A tryptophan on a helix marks one end of a binding site on UPF0102 protein D5R97_07635, from Bacillota. The site runs along that helix and onto a neighboring strand and loops.

The target sequence: MALLPFIGIHLTGMGGIQKQVIDRKQVGRVGEREARAYLVKEGYNICDENYTCNKGEIDFVAWDKECLVFIEVRALRSSLNFGKPFESVNWEKQKKLILLSQIYMHYKKISDCSVRFDVVSVLLDESLNLKEIELIKNAF

The starting binder, a nanobody: QVQLVETGGGLVQPGGSLRLSCTASGFTFSAYFMTWYRQAPGKQRELVAVIFPGNGKTNYTDSVRGRFTISRDNTKNMVYLQMNSLKPEDTAVYYCNVLIFSSWGQGTQVTVSS

Modelled complex:
């Protein structure tokens, strides 16, 4: 008798907590990989990935034609989708993203261009295969 | 040295209007997001409005959306806040600033009162 395809039926208790932490990081990593491929397909010219400073991290920075775009990736597995993955960006999050973009532009000495914030929403199945991907331009 | 000088505050009745101005110097004005903050007595400063570099896109906190309009003039290094339909809860000292900097001017007092 073949085992059911989902390991969870056998209750893998030894690695439960570590598996959950690894799964979230792996979901994020796969989501960013899928987002990267999608952005390139949509004609974005990616100029930075995982830009990090002491105020936070920017997932992607890219040119969409002459517009400098700061991109956040939101990745979820379908079994963990308890909320709306595509909700609008609230004011506190907008302030943080704007600060991060200003830090980036300051250090890279970029000026005199239009700026935009996009979201890539990635839905993965339990096996981390892509189910849906949506690019939300000008998310705020 | 970054310097920010706010003007245009005053006493106004509820429902009235004011236009605040801010003169900025000491940095490349056109390259930065410009902001207005306000601080009511006993409260922390809160971000009210943002205007983007380049395309001039704007965003607002919910309590002022539709009533306040932020704008900028890159040739004069000025940022403005047009405040319409003023309410007593808009009473505060108003400051312009740049999100990445922590240099503050003296601000300009807005008082909305009968």

All structures and outcomes here are computed, with no experiment to confirm them. Numbering is sequential along each chain, and each variant is built on the baseline, the best design so far.

## Ala31 to Ser

The binder's Ala31, in CDR1, grazes target Gln102 and Ser111. What does replacing it with Ser do?

Predicted affinity holds about steady, and the baseline stays. Ser31 rests against Ser111 and binder Phe101 meets target His106, but binder Asn55 leaves target Ser114, so gains and losses may cancel.

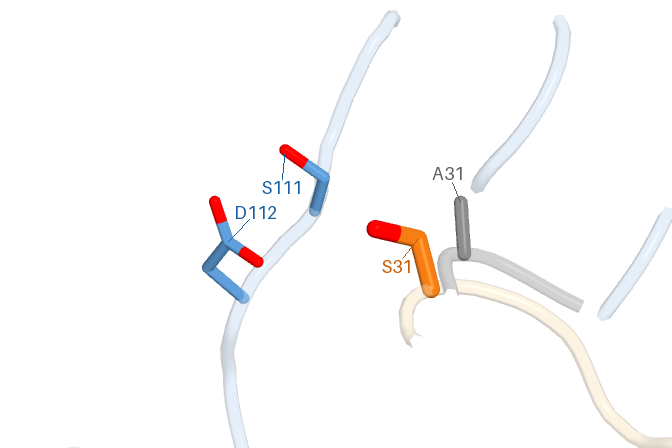
Ala31 to Ser beside target Ser111 and Asp112, with the old side chain gray, the new one orange and target residues blue. Dashes in these pictures mark polar contacts in a single prediction; the discussion ignores those that don't recur across predictions.

## Asn55 to Asp

In CDR2, binder Asn55 lies against target Ser114. Can Asp, similar in shape but negatively charged, stand in?

Predicted affinity falls sharply. The binder docks differently, with no lasting contact from Asp55. In this sequence, the added charge may favor another arrangement.

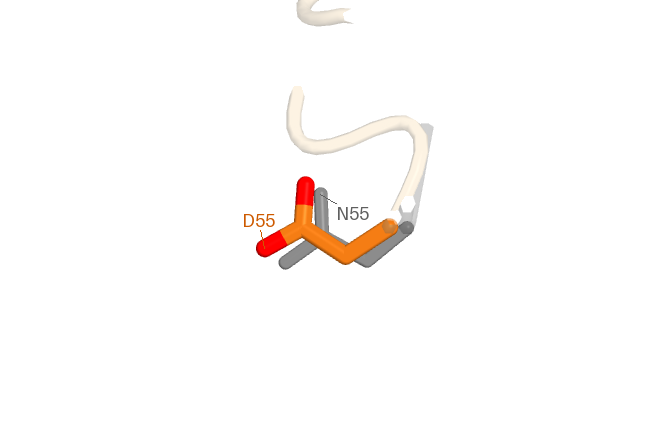
Asn55 to Asp, with the old binder laid onto the new pose.

## Ala31 to Ile

What if binder Ala31, only brushing target Gln102 and Ser111, becomes the larger Ile?

This variant is expected to be a weaker binder. Ile31 touches Ser111, but binder Phe33 loses target Phe117, and binder Asn59 loses its hydrogen bond to target Gln94. Branched bulk may disturb the fit more than Ser does.

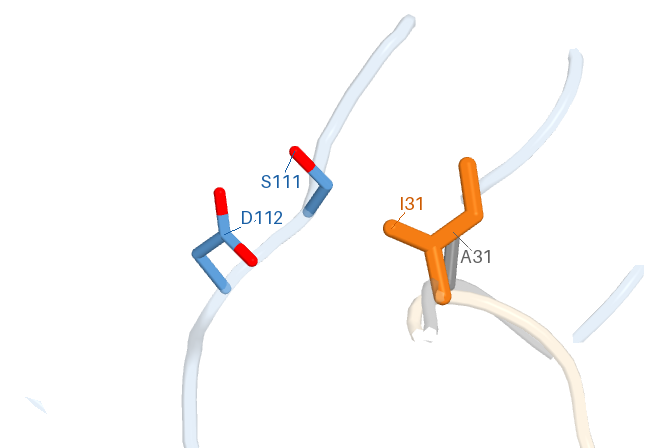
Ala31 to Ile beside target Ser111 and Asp112.

## Phe33 to Arg

Binder Phe33 nestles against target Ile98, Gln102 and Phe117, its backbone hydrogen-bonded to Gln102. How does Arg fare here?

It is predicted to be severely damaging, and no reliable docking emerges. A charged group probably suits this largely hydrophobic patch poorly.

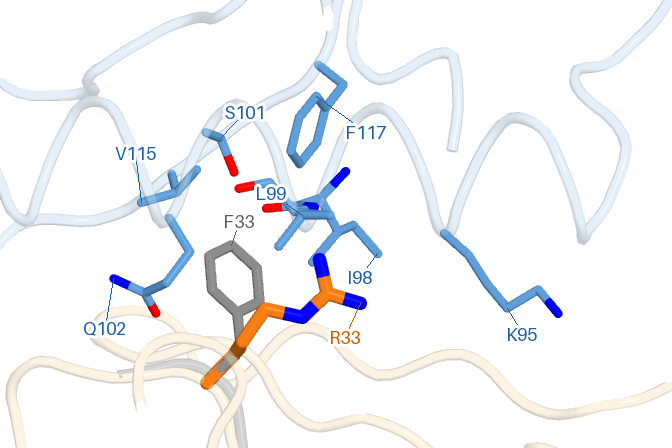
Phe33 to Arg, laid onto the earlier pose, near target Ile98, Gln102 and Phe117.

## Ala31 and Asn55

Binder Ala31 skims target Gln102 and Ser111, while binder Asn55 contacts target Ser114. What happens when Ala31 to Ser and Asn55 to Asp come together?

The pair is predicted to weaken binding greatly, and the binder's placement becomes uncertain. Ser31 apparently cannot offset Asp55 on this baseline.

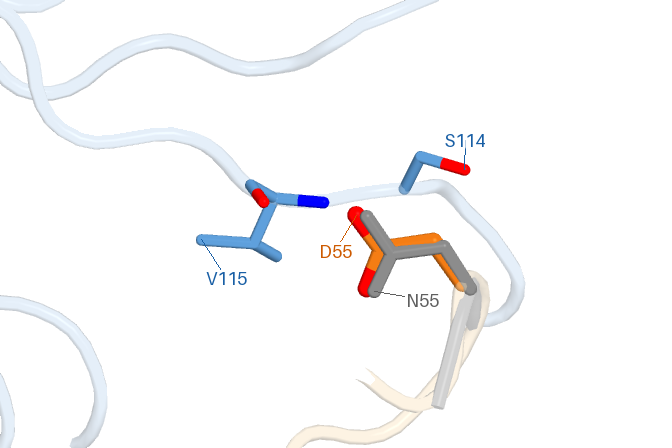
Asn55 to Asp, laid onto the earlier pose, near target Ser114 and Val115.

## Ser30 to Asn, Tyr32 to His

Binder Ser30 brushes target Asp112, and binder Tyr32 leans on target Gln102 while hydrogen-bonding to His106. What follows from Ser30 to Asn with Tyr32 to His?

Predicted affinity drops steeply. Asn30 has no stable partner, and His32 only grazes target Met105, Ser111 and Cys113. The binder shifts, gaining contacts around target Trp91 and Phe140 but losing its Phe33 backbone bond to Gln102. The shorter His may be responsible, though neither replacement is tested alone.

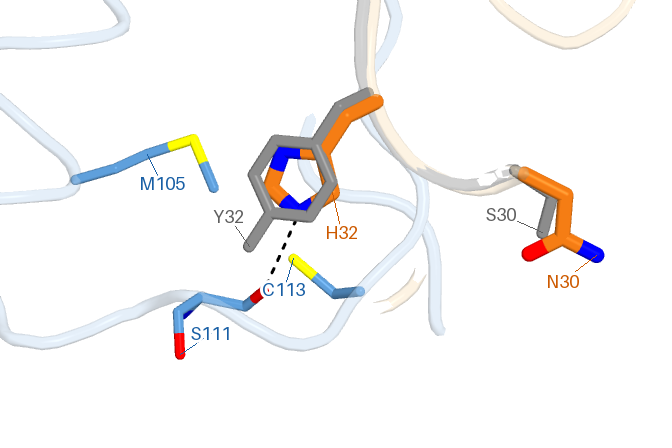
Tyr32 to His and Ser30 to Asn, with the old binder laid onto the new pose, near target Met105, Ser111 and Cys113.

## Gly54 to Val

Binder Gly54 just reaches target Cys113 and Ser114. Is there room for Val?

The replacement is predicted to be tolerated, with no clear gain, and is not kept. Val54 settles against target Asp112 and Cys113, but a hydrophobic group may earn little on this polar loop.

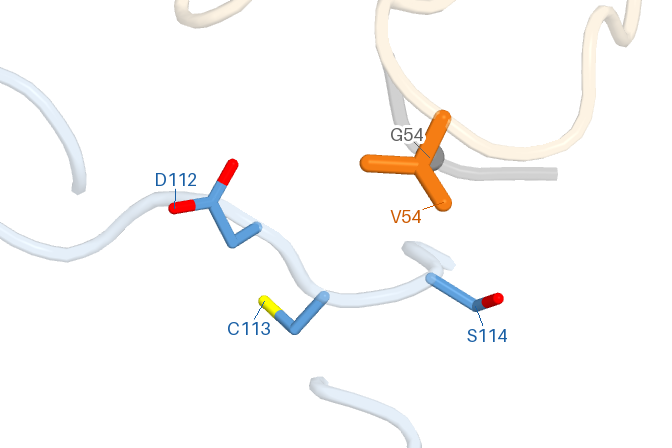
Gly54 to Val beside target Asp112, Cys113 and Ser114.

## Ser30 to Thr, Tyr32 to His

With binder Ser30 near target Asp112, and binder Tyr32 engaging target Gln102 and His106, what does Ser30 to Thr plus Tyr32 to His produce?

A much weaker binder is expected, with no dependable placement. Both variants carrying His32 suffer, which suggests, without proving, that the tyrosine's reach and hydrogen bond matter.

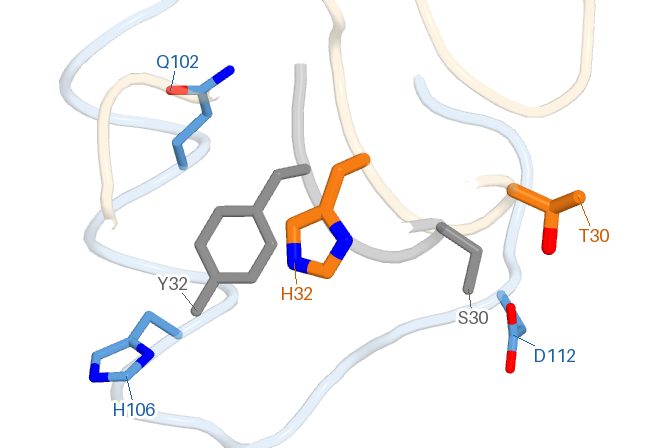
Tyr32 to His and Ser30 to Thr near target Gln102, His106 and Asp112.

## Phe33 and Lys57

Binder Phe33 sits among target Ile98, Gln102 and Phe117, while binder Lys57 hydrogen-bonds to target Asn138 and the Phe140 backbone. What about Phe33 to Trp with Lys57 to Ser?

Predicted affinity falls a long way, and the docking is unresolved. Trp may crowd the patch, or Ser may be too short to replace the lysine's bonds. The effects cannot be separated.

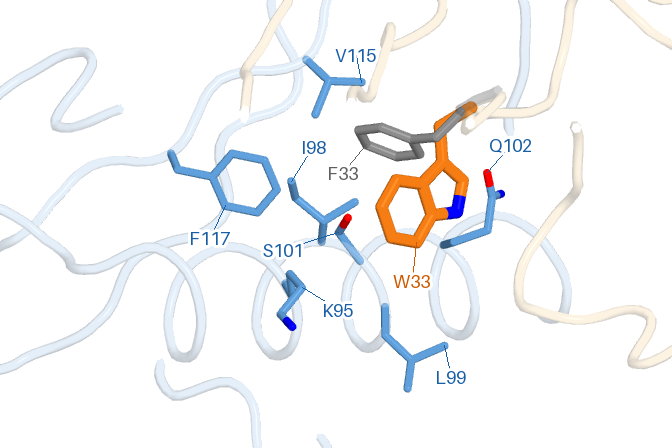
Phe33 to Trp, laid onto the earlier pose, near target Ile98, Gln102 and Phe117.

## Leu99 and Ile100

In CDR3, binder Leu99 meets the target's Ile98 and Leu99, and binder Ile100 covers target Gln102, Ile103 and His106. How does the loop take Leu99 to Gly with Ile100 to Pro?

Together they are predicted to be highly damaging, and no convincing complex forms. Gly removes hydrophobic surface and Pro restricts the backbone, and either could spoil the fit against the helix.

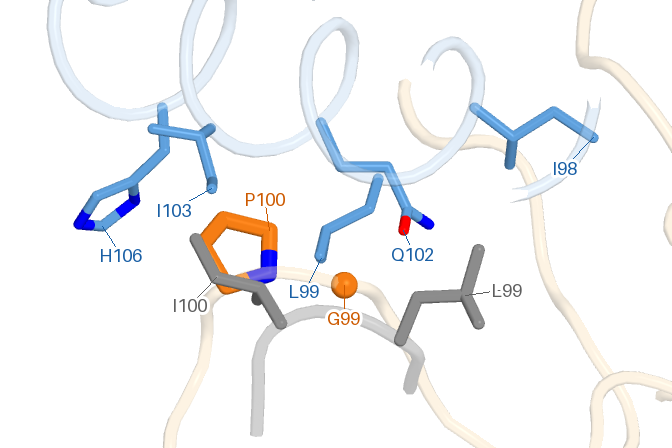
Leu99 to Gly and Ile100 to Pro near target Ile98, Leu99, Gln102, Ile103 and His106.

## Ile100 to Tyr

Would Tyr suit the place where binder Ile100 touches target Gln102, Ile103 and His106?

It is predicted to weaken binding markedly. The binder's position is too uncertain to read contacts from, but the ring may be too large here.

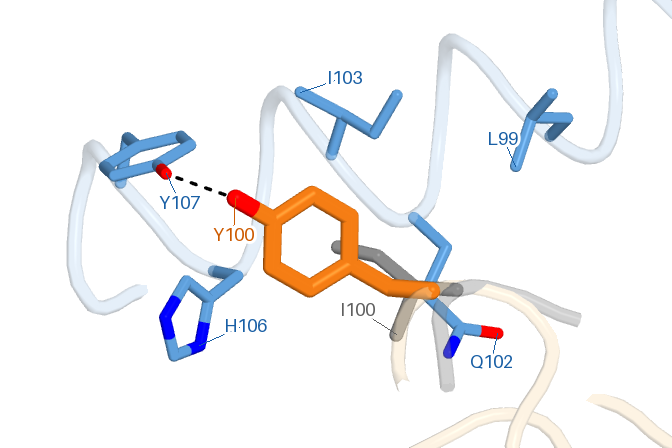
Ile100 to Tyr near target Gln102, Ile103, His106 and Tyr107.

## Ser102 to Asp

Binder Ser102, in CDR3, makes no persistent contact with the target. Does replacing it with Asp matter?

Predicted affinity rises, and this variant becomes the baseline. Asp102 has no persistent partner either, so contacts do not explain the gain. Loop shape or longer-range electrostatics might contribute.

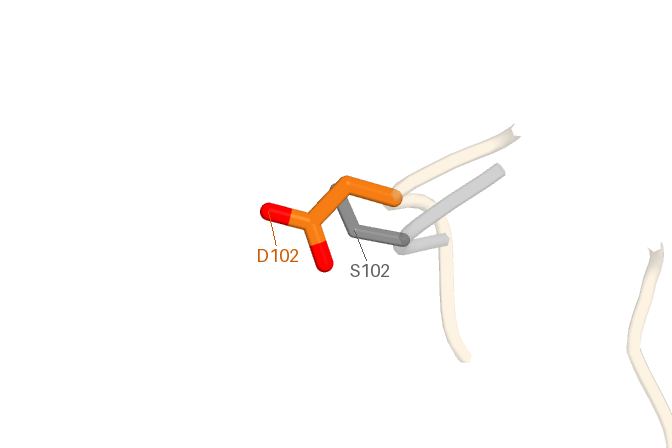
Ser102 to Asp on the binder.

## Ala31 and Asn55, with Asp102

On this baseline, binder Ala31 rests on target Ser111, and binder Asn55 on target Ser114. What do Ala31 to Ser and Asn55 to Asp do now?

The variant is expected to be a stronger binder, and both replacements join the baseline. Each keeps its contact, Asp55 adds a backbone hydrogen bond to Ser114, and binder Asn59 gains contact with target Trp91. Only Asp102 distinguishes this from the earlier variant with the same pair, so it may steady a docking in which the pair helps.

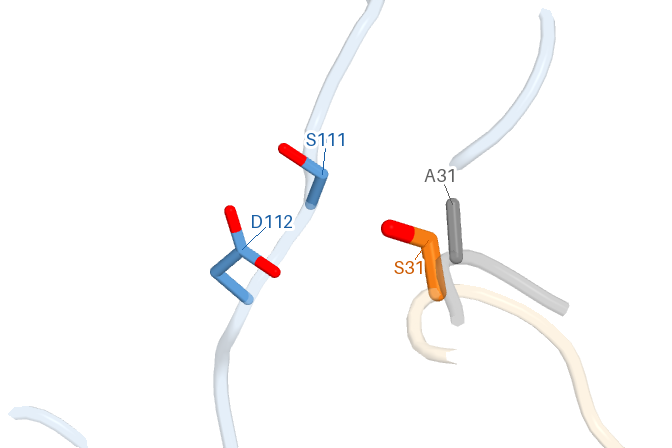
Ala31 to Ser beside target Ser111 and Asp112.

## Val50 and Ile100

Binder Val50 touches target Ile98, and binder Ile100 spans target Gln102, Ile103 and His106. Where does Val50 to Phe with Ile100 to Thr lead?

Predicted affinity falls far below the baseline. Phe50 reaches target Trp91, Ile98 and Phe140, but Thr100 retains only Gln102 and Ile103. Binder Phe101 also leaves His106, and binder Asp55 loses its backbone bond. The smaller, polar Thr may cover the helix poorly, or Phe50 may displace the binder.

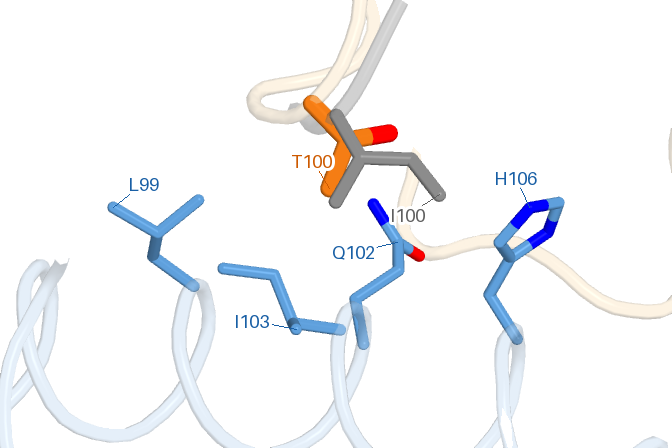
Ile100 to Thr near target Leu99, Gln102, Ile103 and His106.

## Pro53 to Thr

Binder Pro53 lightly touches target Cys113, Ser114 and Val115. What happens if Thr takes its place?

The replacement is predicted to be advantageous and is kept. Thr53 hydrogen-bonds to the Cys113 backbone. Binder Tyr32 now presses against target His106, and binder Phe33 trades target Phe117 for Ser101 and Met105, while binder Lys57 loses its hydrogen bonds. Unlike Pro, Thr can donate hydrogen bonds, which probably suits this stretch of target backbone.

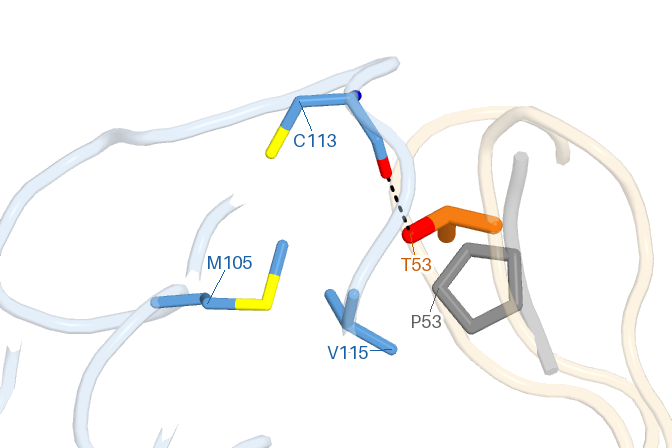
Pro53 to Thr beside target Met105, Cys113 and Val115.

## What the target asks of a binder

The best design carries Ala31 to Ser, Pro53 to Thr, Asn55 to Asp and Ser102 to Asp, and its predicted affinity is far above that of the starting binder.

Its sequence: QVQLVETGGGLVQPGGSLRLSCTASGFTFSSYFMTWYRQAPGKQRELVAVIFTGDGKTNYTDSVRGRFTISRDNTKNMVYLQMNSLKPEDTAVYYCNVLIFDSWGQGTQVTVSS

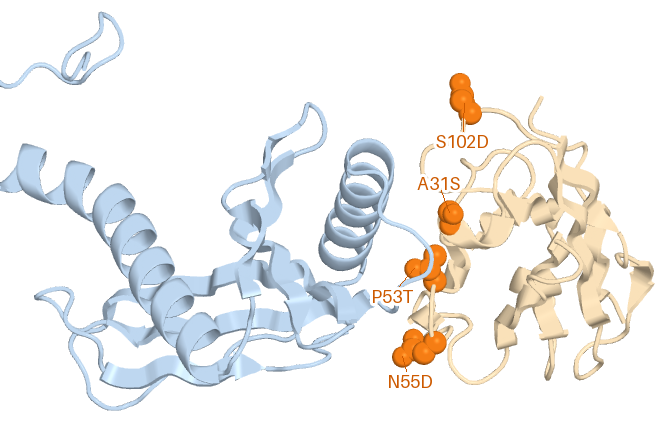
The final complex, with the target pale blue, the binder pale orange and the changed side chains as orange spheres.

The predictions favor hydrophobic cover for the target's helix and strand. Binder Phe33 and Phe52 gather around target Ile98 and Val115, while the binder's aliphatic Leu99 and Ile100 follow the helix, and its Tyr32 hydrogen-bonds to target His106. Framework residues Leu47 and Thr61 meet target Trp91, and binder Asn59 bonds to target Gln94, though these positions, like Phe52, are never varied.

Along target Asp112 to Ser114, the predictions favor small or polar partners, with hydrogen bonds from binder Ser30, Thr53, Gly54 and Asp55. They favor Asp55, paired with Ser31, only once binder Asp102 is present.

They disfavor Arg at binder position 33, Tyr at 100 and Ile at 31. Combined replacements also cast doubt on His32, Trp33 with Ser57, Gly99 with Pro100, and Phe50 with Thr100.